Q: The target is the OBG-type G domain of GTPase Obg from Polaromonas sp.

Target sequence: ADVGLLGMPNAGKSTFISAVSNARPRIADYPFTTLHPNLGVVRVGPEQSFVVADLPGLIEGASEGAGLGHLFLRHLQRTRLLLHIVDLAPFDEGVDPVAQAKAIVRELKKYDEALYEKPRWLVLNKLDMVDADKRAAIVKDFVKRFKFKGPVFEISALTREGCEHLIKTIYQHVK

Starting binder: SEELEEELERLEDEAEALFDEIEALLKMGDHGEMDDEEVDERATAHYARIFELAAMIEEVRRR

A: All structures and changes in binding here are computed predictions, unconfirmed by measurement.

Q: What does D13L do in the binder's first helix?

A: Asp13 forms a salt bridge with target Arg74. Predicted binding is about the same after the mutation, so the start remains the working design. Leucine only grazes Arg74, suggesting that this bridge is dispensable.

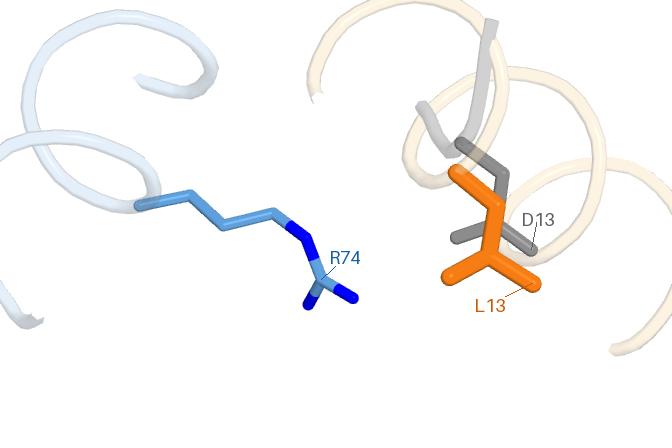
D13L beside target Arg74, with the old side chain gray, the new one orange and target residues blue. Here and below, any dashes link polar atoms that lie close in one sampled model; the discussion ignores those that don't recur across predictions.

Q: And D30V, farther along that helix?

A: Asp30 hydrogen-bonds to target Asn22, rests against Val41 and pairs with Arg43. The mutation is predicted to strengthen binding and enters the working design. Valine lies against all three, while binder Leu26 and His31 gain contacts. A nonpolar side chain may suit Val41 and the hydrocarbon stem of Arg43 better than a charge that must shed water.

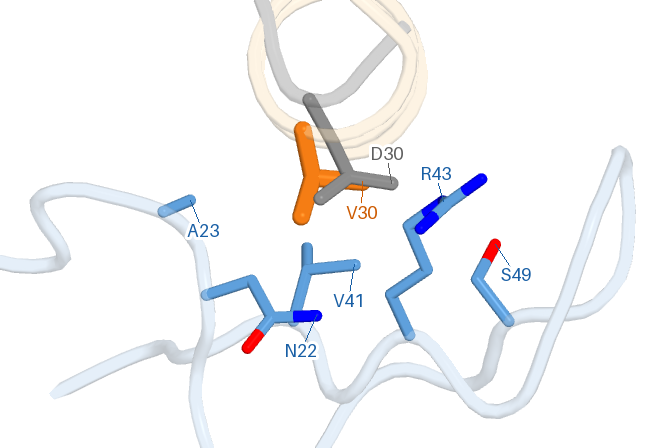
D30V with target Asn22, Val41 and Arg43.

Q: What about K27V and H31N, with A54G in the second helix?

A: Lys27 touches target Val41, His31 meets target Arg43 and Glu47 through Ser49, and Ala54 sits against target Gly67 and Leu68. Predicted binding hardly changes, and none is kept. Val27 holds the Val41 contact, but Asn31 and Gly54 scarcely reach the target. New contacts elsewhere, including binder Asp36 with target Arg24, may compensate.

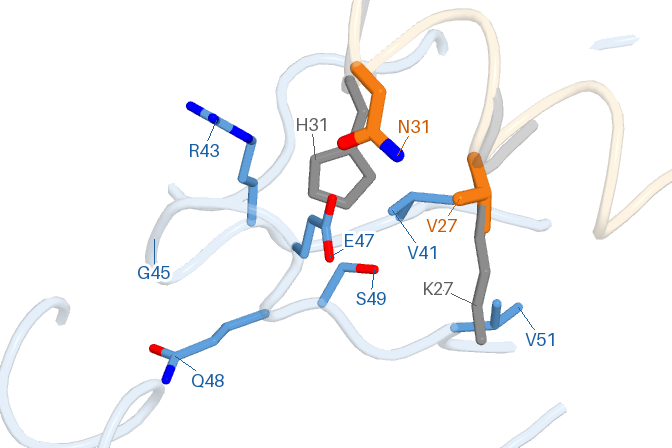
H31N and K27V with target Val41, Arg43, Glu47 and Ser49.

Q: How does H31Y fare?

A: His31 hydrogen-bonds to target Ser49 within that same patch. With tyrosine, predicted binding is weaker, so histidine stays. Tyr31 trades that bond for bonds to the backbone of target Gly45, Glu47 and Gln48, while binder Phe19 loses target Leu71. The larger ring may shift how the binder sits.

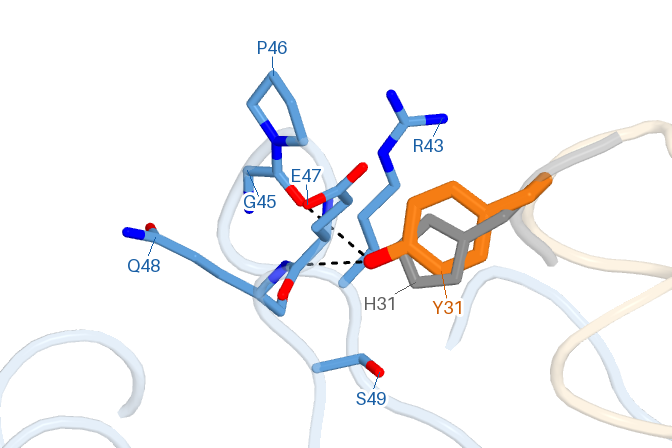
H31Y with target Arg43 and Gly45 through Ser49.

Q: What if E16D and E58D shorten an acidic side chain on each helix?

A: Glu16 hydrogen-bonds to target His75 and pairs with Arg78; Glu58 bonds to the backbone of target Gly67. Together the mutations are predicted to strengthen binding slightly, and both are carried forward. Asp16 pairs with target Arg74 in place of binder Asp13, and Asp58 keeps the backbone bond. Shorter side chains may lose less freedom on binding, though neither can be credited alone.

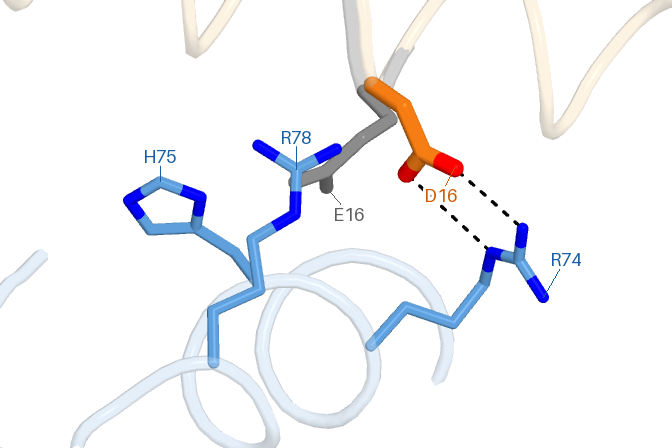
E16D with target Arg74, His75 and Arg78.

Q: What comes of pairing H31N with I57V?

A: His31 contacts target Arg43, Glu47 and Ser49, and Ile57, in the second helix, leans on target Leu71. The pair leaves predicted binding essentially level and is set aside. Asn31 only brushes the target, while Val57 touches target Gly67 and Leu71. Histidine's contacts again seem replaceable.

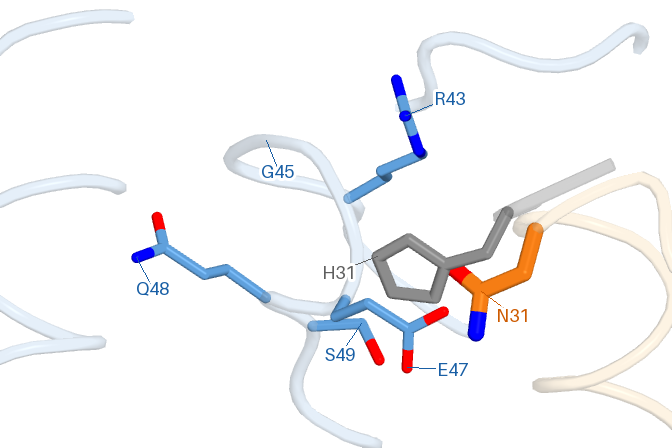
H31N with target Arg43, Glu47 and Ser49.

Q: Suppose D16E and D58E restore the glutamates, alongside L26F?

A: Asp16 pairs with target Arg74, Asp58 bonds to target Gly67, and Leu26, in the first helix, nestles against target Pro25, Leu39 and Val41. This trial is predicted to weaken binding, so the working design stands. Glu16 returns to target His75 and Arg78, Glu58 keeps the backbone bond, and Phe26 loses Pro25. Binder Glu12 also loses its salt bridge to Arg74. Undoing the shortening probably contributes, and the ring may fit poorly.

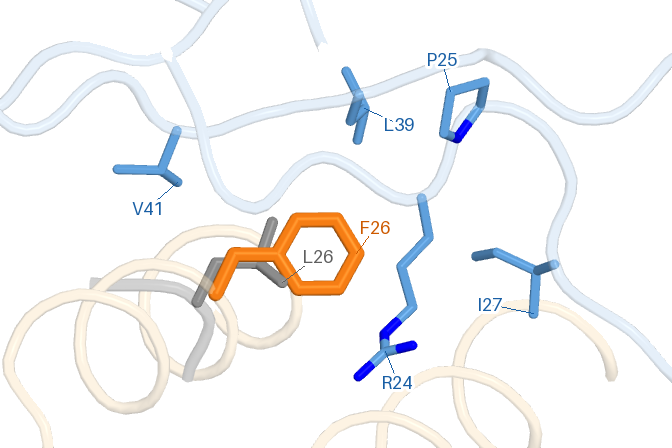
L26F with target Pro25, Leu39 and Val41.

Q: What happens with Y47M in the second helix?

A: Tyr47 rests on target Pro37. No clear change in binding is predicted, and tyrosine is retained. Methionine reaches target Leu35 and Phe72 as well as Pro37, so this hydrophobic patch appears to accept either side chain.

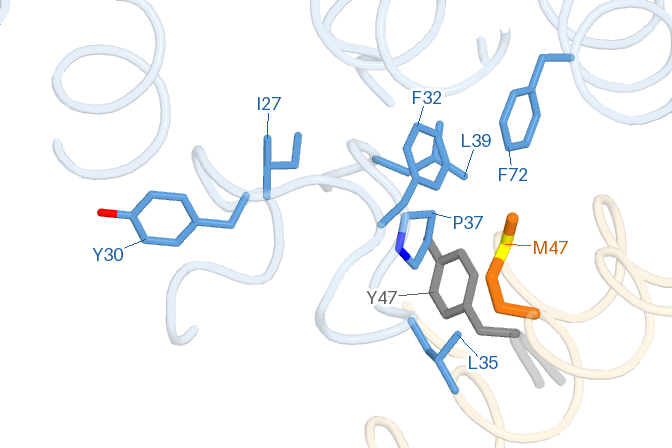
Y47M with target Leu35, Pro37 and Phe72.

Q: And E12Y together with D58E?

A: Glu12, in the first helix, hydrogen-bonds to target His70 and forms a salt bridge with Arg74; Asp58 bonds to target Gly67. Predicted binding is far weaker, and both mutations are dropped. Tyr12 keeps the His70 bond and touches target Leu71 but cannot form the salt bridge, while Glu58 bonds to the backbone of target Ala66 and Gly67. Lost charge or added bulk at position 12 is a plausible cause, but the trial does not isolate it.

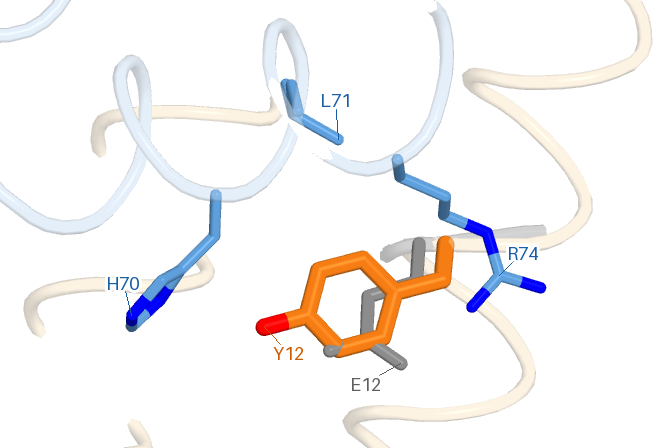
E12Y with target His70, Leu71 and Arg74.

Q: How about combining E23D, Y47M and A54G?

A: Glu23, in the first helix, touches target Val51 and hydrogen-bonds to His75 and the backbone of Ala1. Tyr47 meets target Pro37, and Ala54 meets target Gly67 and Leu68. Predicted binding is stronger, and all three mutations join the working design.

Asp23 keeps Ala1 and Val51 but releases His75, Met47 settles against target Phe72, and Gly54 makes little contact. Binder Lys27 gains a salt bridge with target Asp2. Smaller side chains may let the helices seat better. Since Y47M alone is neutral, the gain probably involves the others or the combination.

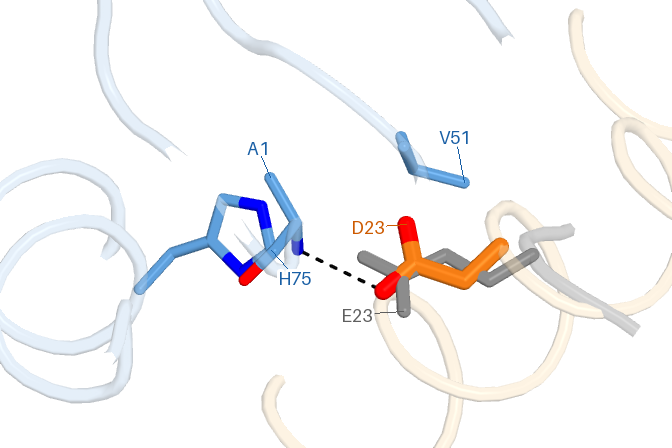
E23D with target Ala1, Val51 and His75.

Q: What does F51Q do in the second helix?

A: Phe51 lies among target Leu35, Leu68 and Phe72. Predicted binding holds steady, and the mutation is not adopted. Glutamine retains only Leu68. New backbone hydrogen bonds from binder Gly29 and Val30 to target Arg26 may offset the lost hydrophobic contact.

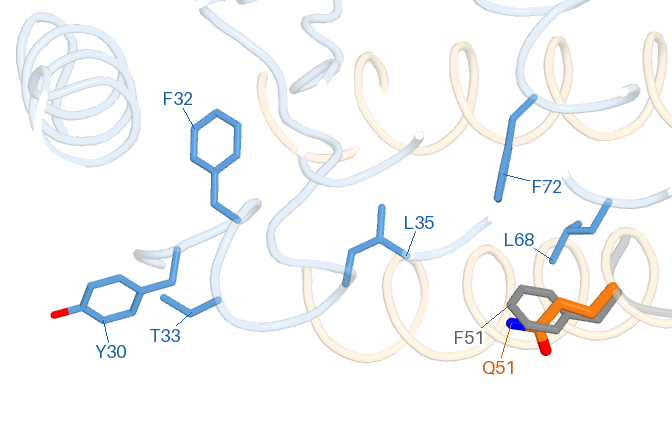
F51Q with target Leu35, Leu68 and Phe72.

Q: And a trial of D16Q, H31N and F51Y?

A: Asp16 now pairs with both target Arg74 and Arg78, His31 hydrogen-bonds to target Arg43 and Ser49, and Phe51 occupies its hydrophobic patch. The set is predicted to weaken binding and is discarded. Gln16 exchanges the salt bridges for a bond to target His75, Asn31 bonds to the backbone of target Glu47, and Tyr51 keeps target Leu68 while turning toward Tyr30, Pro31 and Phe32. Several small losses may add up.

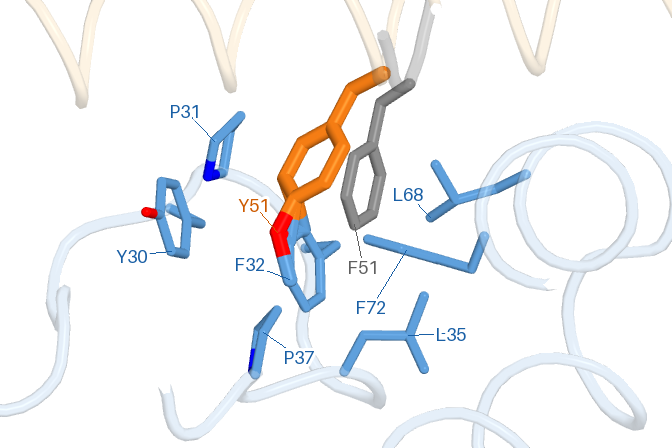
F51Y with target Tyr30, Pro31, Phe32 and Leu68.

Q: How does D40Q, early in the second helix, turn out?

A: Asp40 has no lasting contact with the target. Predicted binding is much the same with glutamine, so the working design keeps aspartate. Gln40 touches target Tyr30 and Thr34 and makes a backbone hydrogen bond with Tyr30, which binder Asp36 and Val39 also reach. These added contacts do not explain the flat result.

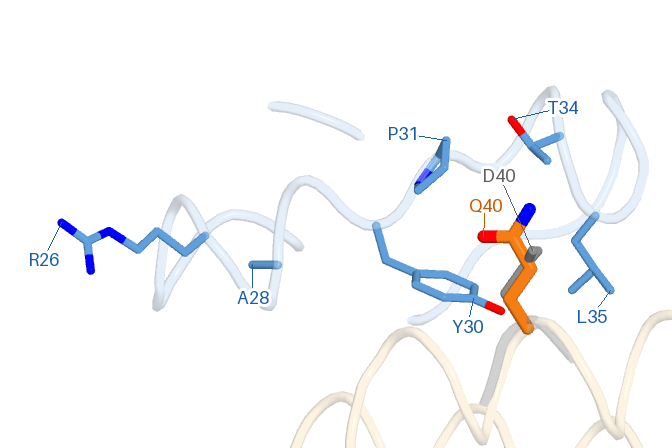
D40Q with target Tyr30 and Thr34.

Q: What if D16K reverses a charge?

A: Asp16 has its salt bridges to target Arg74 and Arg78. Predicted binding is nearly unchanged with lysine, and aspartate stays. Lys16 simply lies against Arg78. The contacts do not account for this tolerance, but it argues against blaming the D16Q trial's result on lost charge alone.

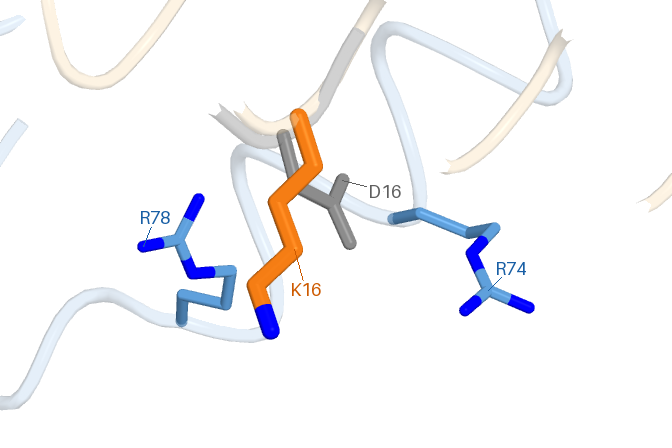
D16K with target Arg74 and Arg78.

Q: Which design is best overall?

A: The working design carrying E16D, E23D, D30V, Y47M, A54G and E58D. Its predicted binding is far stronger than the start's, and its interface is modelled with confidence.

Final binder: SEELEEELERLEDEADALFDEIDALLKMGVHGEMDDEEVDERATAHMARIFELGAMIDEVRRR

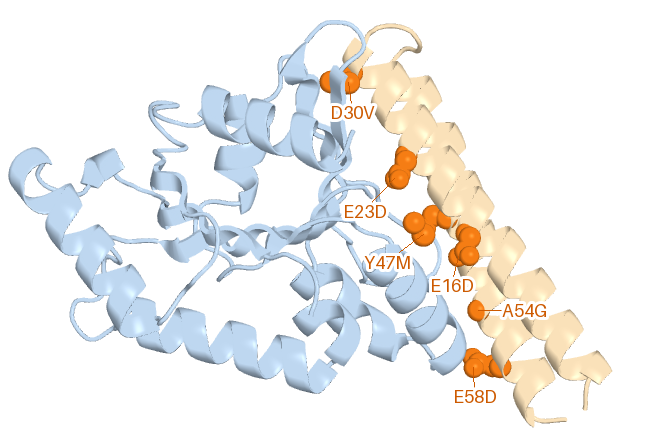
The final complex, with the target pale blue, the binder pale orange and side chains that differ from the start as orange spheres.

Q: What does this target want from a binder?

A: The predictions favor a hydrophobic core with polar edges. Binder Ala15, Phe19, Met47, Phe51 and Ile57 cover target Leu68, Leu71 and Phe72, while binder Leu26 and Val30 cover target Val41. Valine in place of aspartate at position 30 is the one gain traced to a single mutation.

Around that core, binder Glu12, Asp16 and Asp20 face target Arg74 and Arg78, binder Lys27 pairs with target Asp2, and short acids at positions 23 and 58 bond to the target's backbone. Positions 13, 16, 40, 47 and 51 each tolerate a change of character. The predictions disfavor tyrosine at 31 and, less certainly because other mutations accompany them, aromatic rings at 12 and 26.